The target is a bacterial SnoaL-like domain-containing protein, with the sequence: MPPEDIVAGQLAAYNRRDLEQFLSYYADPVRLCSFPSGEELADLSGPAFRPRYQALFESSPNLRATVSSRITLGDIVIDEELVTGFMGDRTIQAVAIYQVGPDKIERVWFVDRGLAARDQRREEQQ

The starting binder is a nanobody (VHH): QVQLQESGGGLVQPGGSLRLSCAASGFTLNDFDMSWVRQAPGEGREWVSYILARGTKGYYADSVKGRFTIARDNVKNTLYLLMDSLKSDDTAVYYCARLSKFPKGYDSKTGRTVWGQGTQVTVSS

Predicted structure:
């Protein structure tokens, strides 16, 4: 299964809030990290992964992520996403970088929105 | 300000029990996923247990399953770790942690993990 099809599959499951299907696209254990620091997010990785996403799906019935652009190179998929349906009406911009193994996602980097908040500061000042 | 303050550690014999407490201030405990994390000398951090926002179900590392119980008291805004059948391998500093919020991503300015100062647990005969 091509890397981009695996990433698209987990995104479809995410948008259905189908926990078991979502988890089926990920290695056990999976490593979730911040970018650019590379720090592993222990509260999302490994055994924390299932219950963290279970809570998200259960608490957010309108949760939706849509991909605005996708870059694929070898086993790497990079998605720019717009995420809605949690914490009121806000739209959150996210960038996820996926490292895809033979049949499952093995590692994810999330771009640290705190370091990339320049546009957010301008919006708040208006 | 957001703070977590652990207490209840100490010296206990193998097979003994302890209850750790983590008092939260500056935020509502029930709104966040919470965890207990331990660090033994010369080792990395090991998550031990966690409880989801608004939930009552605890999740545990295999090393402590059946011996430890995580619980939340929303009236006192306090998280607990009930530790039974303690072993020498449980000797560590135990930290309470408020876990990051997400839907998809990470925000170091608003979603960073918040840590307490830790409480020492020593299991020794």
């Amino acid at each position: 299964m091509p890397p981009e099809d695996i990433v698209a599959g987990q995104l479809a499951a995410y948008n259905r809030r189908d926990l078991e299907q979502f988890l089926s696209y990920y290695a056990d254990p999976v490593r979730l990290c911040s970018f650019p620091s590379g720090e592993e997010l222990a509260d999302l990785s490994g055994p924390a992964f299932r219950p963290r996403y279970q809570a998200l799906f259960e608490s957010s019935p309108n949760l939706r992520a849509t991909v605005s652009s996708r870059i694929t190179l070898g086993d790497i998929v990079i998605d720019e996403e717009l995420v809605t349906g949690f914490m009121g009406d806000r739209t959150i911009q996210a960038v996820a970088i996926y490292q895809v193994g033979p049949d499952k996602i093995e590692r994810v980097w999330f771009v640290d929105r705190g370091l990339a908040a320049r546009d957010q500061r301008r919006e708040e000042q208006q | 300000q957001v703070q977590l303050q652990e207490s209840g550690g100490g010296l206990v014999q193998p097979g003994g029990s302890l209850r750790l407490s983590c008092a939260a201030s500056g935020f509502t405990l029930n709104d966040f996923d919470m965890s207990w994390v331990r660090q033994a000398p010369g080792e990395g951090r090991e998550w031990v247990s966690y409880i989801l926002a608004r939930g009552t179900k605890g999740y545990y590392a295999d090393s402590v399953k059946g011996r430890f119980t995580i619980a939340r008291d929303n009236v006192k805004n306090t998280l607990y770790l009930l530790m039974d059948s303690l072993k020498s391998d449980d000797t560590a500093v135990y930290y309470c942690a408020r876990l990051s919020k997400f839907p998809k991503g990470y925000d170091s300015k608003t979603g960073r993990t918040v840590w307490g100062q830790g409480t020492q647990v020593t299991v020794s005969s």

The site combines a target helix bearing Pro51, Arg52, Ala55 and Leu56, loops bearing Asp43 and Asp112, and strands bearing Glu81 and Phe86. The nanobody's CDR1 and CDR2 loops meet the helix, while CDR3 reaches target Asp43, Leu56, Glu81 and Asp112. Numbering is sequential along each chain and follows no antibody scheme. All structures and binding effects are model predictions, and experiments might show otherwise. Each design modifies the best one so far, called the reference.

The first design makes Pro103→Glu in CDR3, where the proline rests on target Leu56. Placed in the starting binder, the change seems highly favorable to predicted binding, and this design becomes the reference. Glu103 lies against target Phe86, while binder Trp47 and Tyr59 gain contacts with target Ala48 and Ala55, respectively. The glutamate forms no salt bridge, so the benefit may come from freeing the loop of proline's backbone constraint.

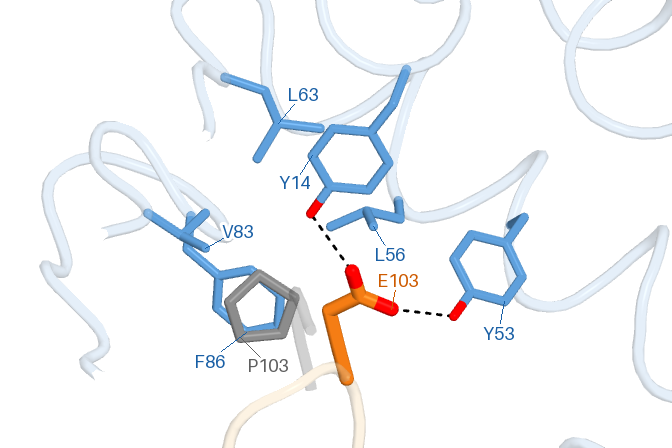
Pro103→Glu near target Leu56 and Phe86, with the old side chain gray, the new one orange and target residues blue. These views use one predicted model apiece and draw its polar contacts as dashes; some don't hold up in repeat predictions, and the text doesn't count them.

Leu99→Gly + Gly105→Glu replaces a leucine that touches target Asp43 and Arg52 and a glycine that grazes target Ala94 and Arg113. Predicted binding goes down sharply. Glu105 reaches target Phe86 and Ile92 and pairs with Arg90, but Gly99 hardly meets target Asp43, which also loses its hydrogen bond from binder Thr113. Weaker support around Asp43 may outweigh the new salt bridge, although the two changes are not separated.

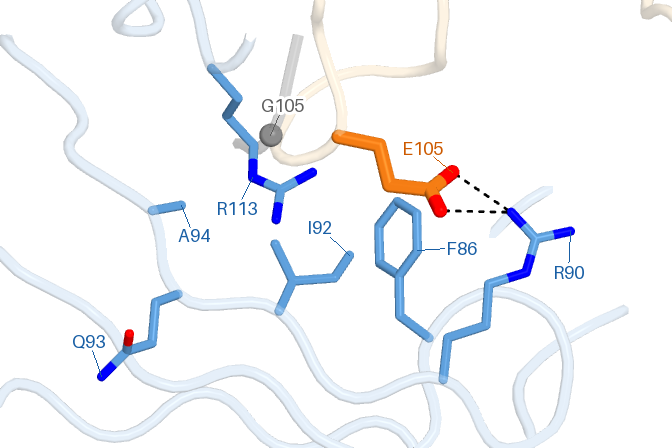
Gly105→Glu with target Phe86, Arg90 and Ile92.

In Tyr59→Leu + Leu99→Phe, the original tyrosine lies along target Ala55, Glu58 and Ser59, and the leucine against target Asp43 and Arg52. If the pair is introduced, the predicted verdict is severe impairment. Phe99 keeps the same partners, whereas Leu59 touches target Gln54 and Ala55, and binder Trp47 loses target Asp43 and Ala48. Either lost contact around Glu58 or extra bulk at binder position 99 could be responsible.

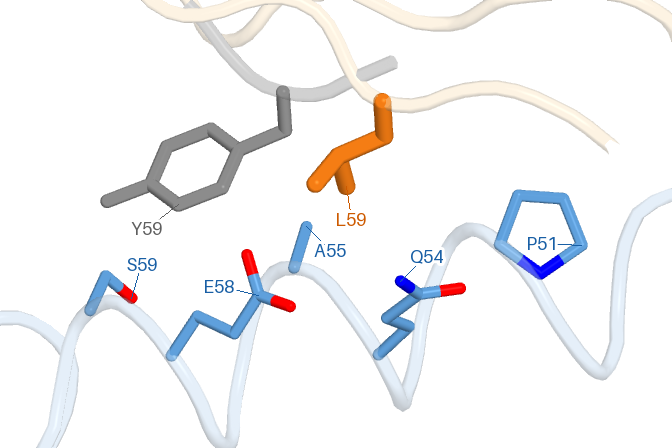
Tyr59→Leu beside target Gln54, Ala55, Glu58 and Ser59.

Phe102→Arg alters a CDR3 ring surrounded by target Leu44, Arg52, Tyr53, Leu56 and Met87. It appears strongly unfavorable to modelled binding. The variant has no reliable placement on the target, so its contacts are unknown. A positive charge probably fits poorly among largely hydrophobic neighbors and next to target Arg52.

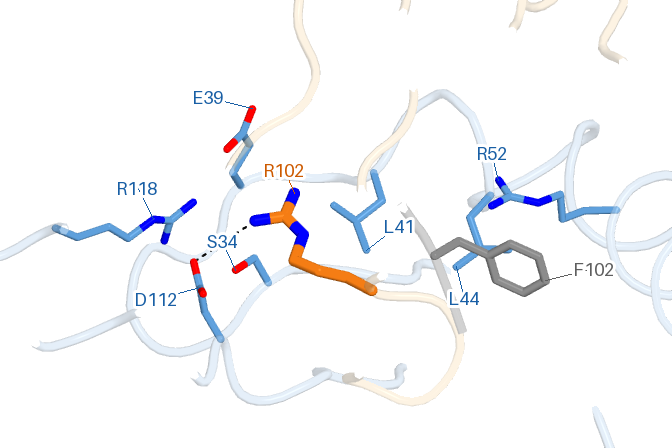
Phe102→Arg with target Leu41, Leu44 and Arg52.

Tyr59→His + Thr113→Leu changes the tyrosine on target Ala55, Glu58 and Ser59, together with a CDR3 threonine hydrogen-bonded to target Asp43. Computed binding goes up, and both changes enter the reference. His59 stays against target Ala55 and Glu58 and adds hydrogen bonds to Glu58 and Ser59. Leu113 touches target Asp43 without bonding to it, and binder Lys104 gains target Val83. The histidine's polar ring plausibly suits this polar stretch of helix, but the gain belongs to the pair.

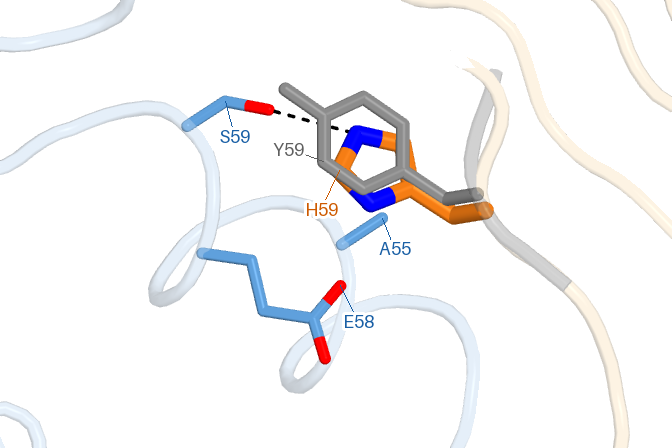
Tyr59→His beside target Ala55, Glu58 and Ser59.

Asp33→Glu lengthens a CDR1 side chain that forms a salt bridge with target Arg52. If this change is made, binding is expected to be impaired. Glu33 keeps the bridge and also lies against the arginine, so the contacts do not explain the loss.

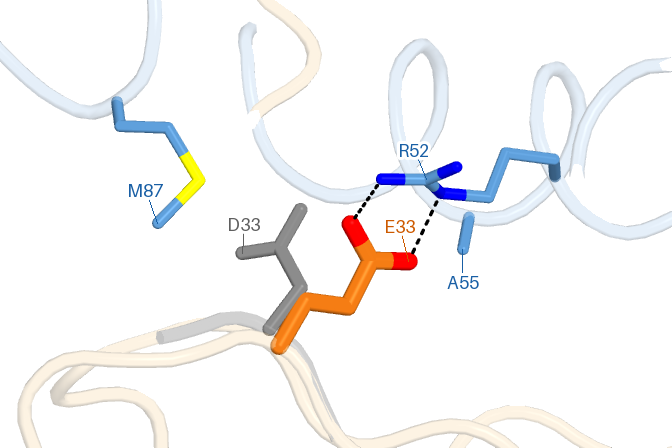
Asp33→Glu with target Arg52, Ala55 and Met87.

Leu99→Lys + Gly105→Glu + Leu113→Tyr alters CDR3 residues that respectively rest on target Arg52, brush target Arg113 and touch target Asp43. The combination seems very unfavorable to predicted binding. No dependable complex emerges. Lysine could be repelled by target Arg52, though the other changes may contribute as much.

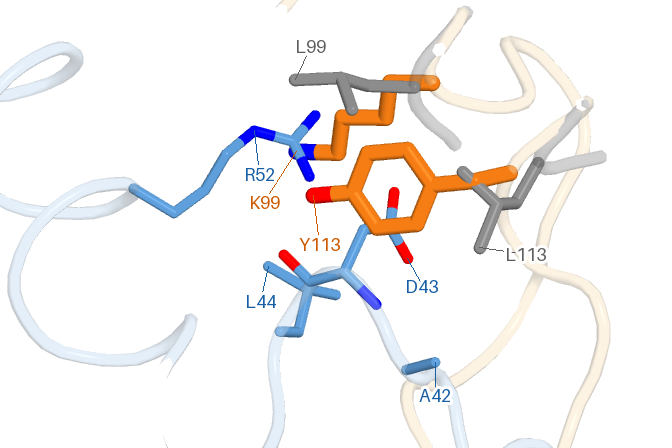
Leu99→Lys and Leu113→Tyr, overlaid on the reference pose, near target Asp43 and Arg52.

Asp33→Trp + Lys57→Gly + Leu99→Gln replaces the aspartate paired with target Arg52, a CDR2 lysine that skims target Glu58, and the leucine resting on Arg52. Predicted binding rises, and all three changes are carried forward. Trp33 spreads across target Arg52, Ala55, Leu56 and Met87, Gln99 hydrogen-bonds to target Asp43, and Gly57 has no persistent partner. Binder Tyr50 gains a hydrogen bond to the backbone of target Arg52, while binder Phe102 loses that arginine and His59 its bond to target Ser59. Broad aromatic contact and the new hydrogen bonds may together repay the lost salt bridge.

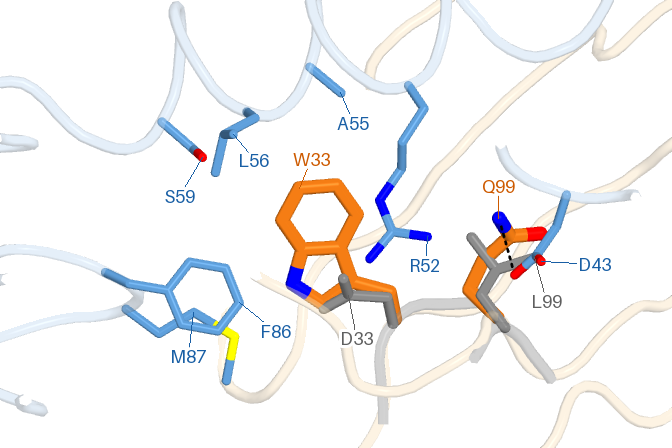
Asp33→Trp and Leu99→Gln with target Asp43, Arg52, Ala55, Leu56 and Met87.

Tyr50→Asp + Lys104→Tyr involves both CDR2 and CDR3. Tyr50 covers target Pro51, Arg52 and Ala55, while Lys104 sits among target Tyr14, Val83 and Phe110 and forms a salt bridge with Glu81. With both replaced, the computed verdict is a large impairment. The binding geometry is uncertain, but losing the ring on the helix, the charge pair, or both is a likely cause.

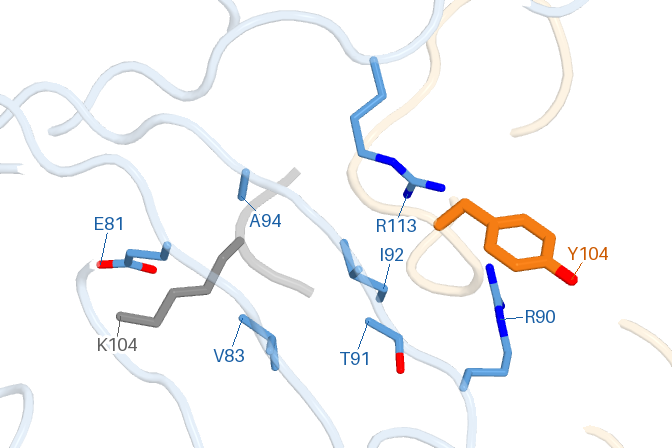
Lys104→Tyr, overlaid on the reference pose, near target Glu81, Val83 and Ile92.

Trp33→Glu + Phe102→Thr exchanges the tryptophan on target Arg52, Ala55, Leu56 and Met87 and the phenylalanine that now touches target Leu44 and Phe110. In the reference, this pair appears highly unfavorable to predicted binding. The nanobody cannot be positioned with confidence. Smaller polar side chains presumably cannot cover the nonpolar surface that the rings occupy.

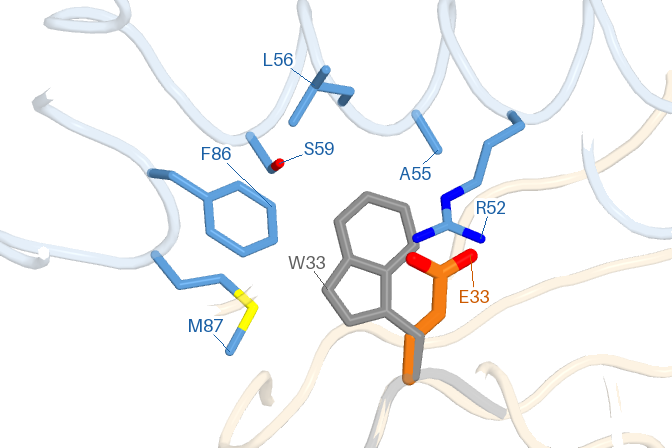
Trp33→Glu, overlaid on the reference pose, with target Arg52, Leu56 and Met87.

His59→Lys replaces a ring that touches target Ala55 and hydrogen-bonds to target Glu58. Modelled binding falls steeply. Lys59 forms a salt bridge with Glu58 but leaves Ala55, binder Trp47 loses target Pro47, and binder Tyr50 loses its bond to target Arg52. A flexible charged chain seems a poor substitute for a ring that may help seat CDR2 on the helix.

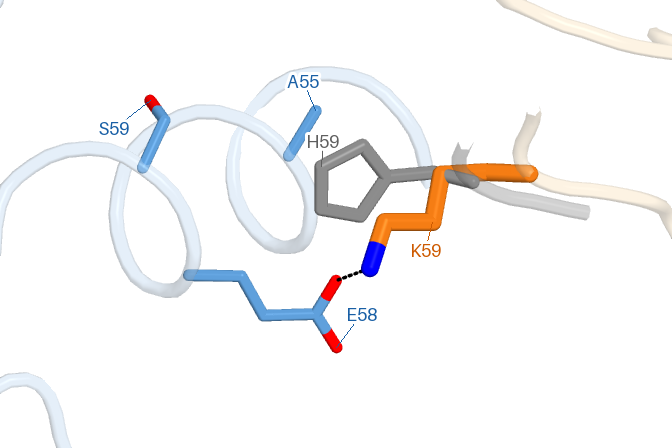
His59→Lys beside target Ala55, Glu58 and Ser59.

In Ser100→Asp + Glu103→Ser + Leu113→Asp, the original serine hydrogen-bonds to target Asp43, the leucine touches that same residue, and the glutamate lies on target Phe86. If all three are introduced, the prediction is severe impairment. No trustworthy arrangement is found. Two new carboxylates beside Asp43 would be expected to repel it, and the share due to Ser103 is unknown.

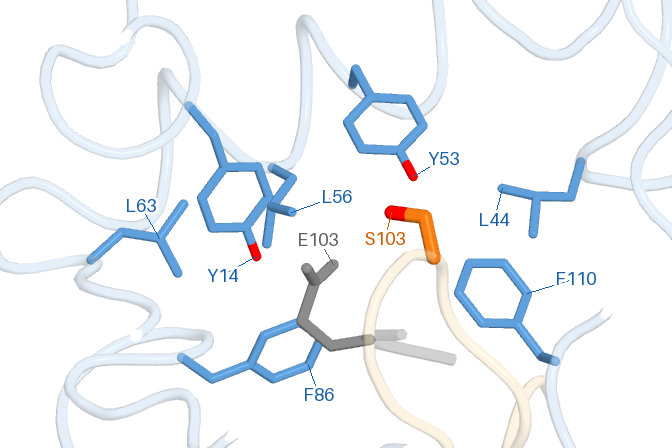
Glu103→Ser with target Tyr53, Leu56 and Phe86.

Phe102→Met puts a flexible nonpolar chain in place of the ring against target Leu44 and Phe110. It seems inconsequential for predicted binding, and the reference keeps phenylalanine. Met102 touches the same residues. Set beside the arginine result, this suggests that the position needs hydrophobic bulk more than an aromatic ring.

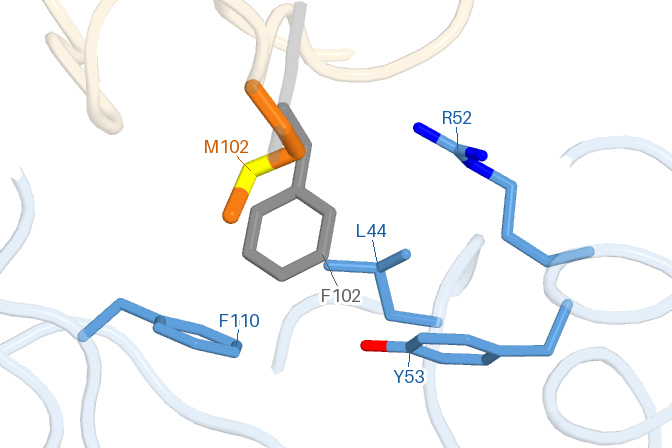
Phe102→Met with target Leu44 and Phe110.

Trp33→Asp + Leu113→Thr restores two starting residues, replacing the tryptophan on the target helix and Met87 and the leucine on target Asp43. Computed binding drops greatly. Thr113 hydrogen-bonds to Asp43, but Asp33 now pairs with target Arg90 instead of Arg52, and framework Trp47 loses target Asp43, Pro47 and Ala48. Although binder Phe102 gains contacts, the pattern suggests that the nanobody shifts to a poorer fit.

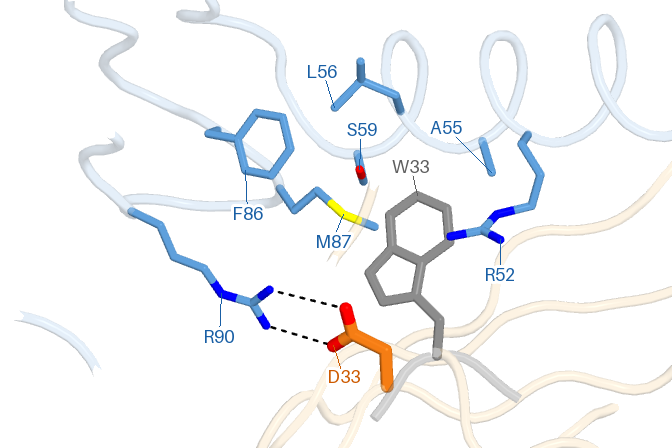
Trp33→Asp with target Arg52, Met87 and Arg90.

Gln99→Gly removes the side chain that touches and hydrogen-bonds to target Asp43. If it is introduced alone, the predicted result is impairment. Gly99 only grazes target Asp43 and Arg52, binder Trp33 loses target Met87, and binder Phe102 trades target Leu44 for Ile92. Glutamine probably contributes both through its own contact and by steadying its neighbors, which flexible glycine may fail to do.

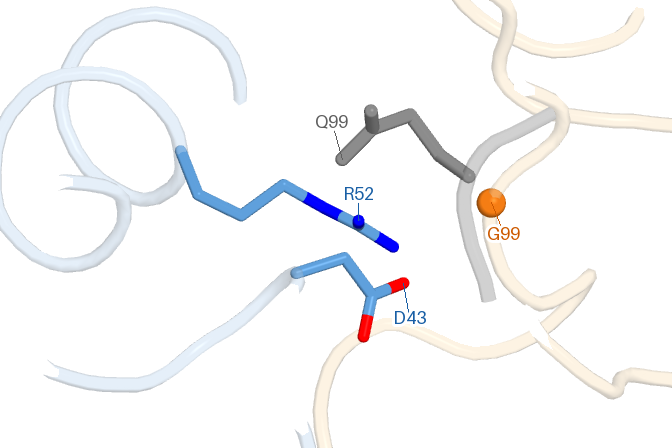
Gln99→Gly beside target Asp43 and Arg52.

Trp33→Asp + His59→Tyr + Phe102→Asn changes a ring in each CDR: tryptophan on the target helix and Met87, histidine on target Ala55 and Glu58, and phenylalanine on target Leu44 and Phe110. The set appears strongly unfavorable to modelled binding. Asp33 again pairs with target Arg90, Tyr59 touches target Ser59, and Asn102 scarcely reaches target Asp43 and Arg52. Binder Trp47 also loses contacts. Reduced hydrophobic coverage is a plausible cause, though no single change can be blamed.

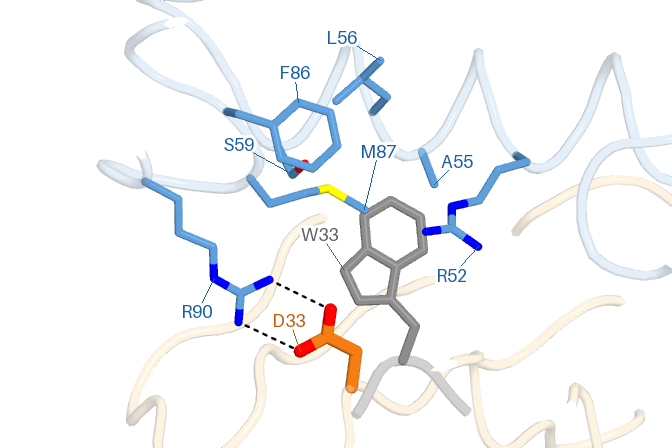
Trp33→Asp near target Arg52, Leu56 and Arg90.

Tyr106→Arg + Asp107→Phe + Leu113→Val alters the later part of CDR3. Tyr106 touches target Ser34 and Leu41 and shares a backbone hydrogen bond with target Arg113. Asp107 rests on that arginine, near the like charge of target Asp112, and Leu113 meets target Asp43. Predicted binding goes far down. The complex is too uncertain to assign contacts, but any relief of charge repulsion is apparently outweighed, perhaps by loss of the tyrosine's packing.

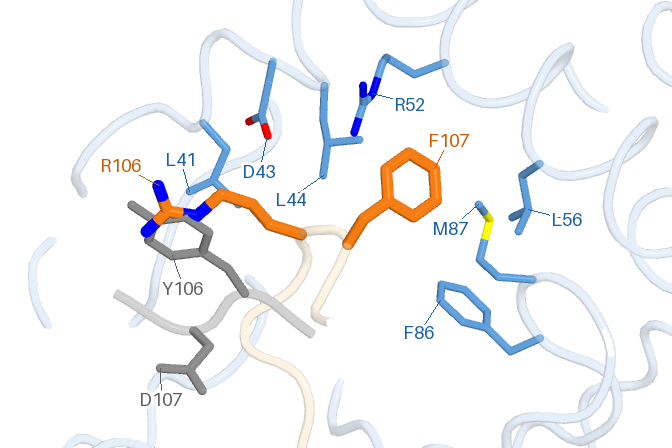
Tyr106→Arg and Asp107→Phe with target Leu41, Asp43 and Leu44.

Tyr50→Trp + Glu103→Met + Ser108→Gly replaces the tyrosine bonded to the backbone of target Arg52, the glutamate on target Phe86, and a serine hydrogen-bonded to target Asp112. If these are introduced, the computed verdict is a large impairment. Trp50 keeps target Pro51 and Ala55 but lacks the hydrogen bond, and Gly108 makes no lasting contact. Met103 touches target Arg52, Leu56 and Phe86, while binder Phe102 loses target Leu44 and Phe110. The methionine's wider contact probably cannot offset these losses.

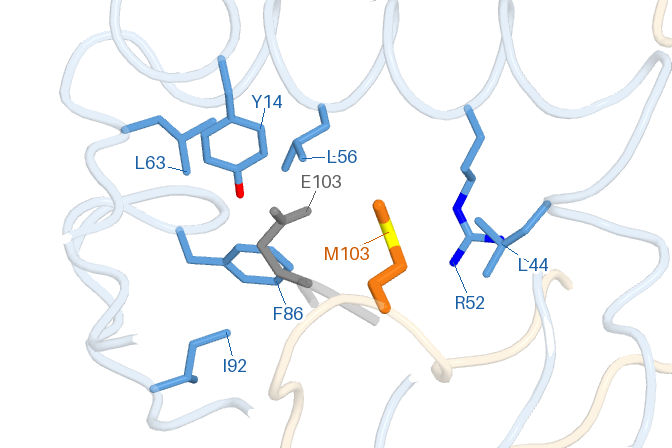
Glu103→Met with target Arg52, Leu56 and Phe86.

The best design overall carries Asp33→Trp + Lys57→Gly + Tyr59→His + Leu99→Gln + Pro103→Glu + Thr113→Leu. Its interface is modelled with confidence, and it is predicted to bind far better than the start. Its sequence is: QVQLQESGGGLVQPGGSLRLSCAASGFTLNDFWMSWVRQAPGEGREWVSYILARGTGGHYADSVKGRFTIARDNVKNTLYLLMDSLKSDDTAVYYCARQSKFEKGYDSKTGRLVWGQGTQVTVSS

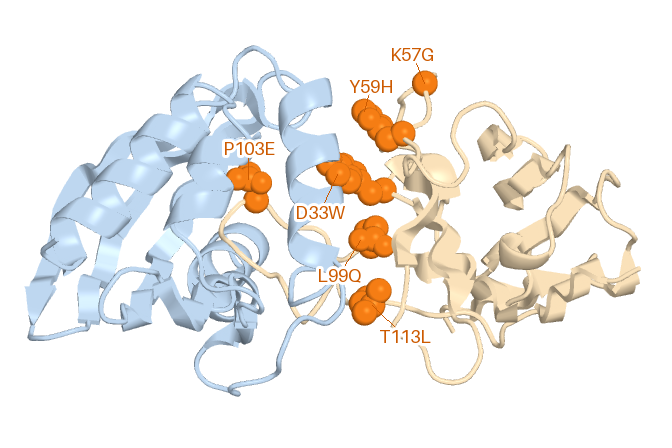
The whole final complex, with the target pale blue, the binder pale orange and side chains that differ from the start as orange spheres.

The predictions favor a binder that covers the target helix with rings: Trp33 across target Arg52, Ala55 and Leu56, Tyr50 bonded to the helix backbone, and His59 bonded to target Glu58. In CDR3, single changes support glutamate over proline at 103, glutamine over glycine at 99, and a sizeable hydrophobic residue, phenylalanine or methionine, at 102. Target Asp43 is best met by neutral residues, here Gln99, Ser100 and Leu113. Binder Lys104 against target Glu81, Tyr106 against target Leu41 and Ser108 against target Asp112 also appear worth keeping, although they, like Tyr50 and Trp33, are varied only in combination.

The predictions disfavor arginine at binder position 102 and lysine at 59. Less directly, they argue against small polar residues at 102, an acid in place of Trp33, and added negative charge beside target Asp43. A new salt bridge does not rescue any design here that gives up existing packing and hydrogen bonds.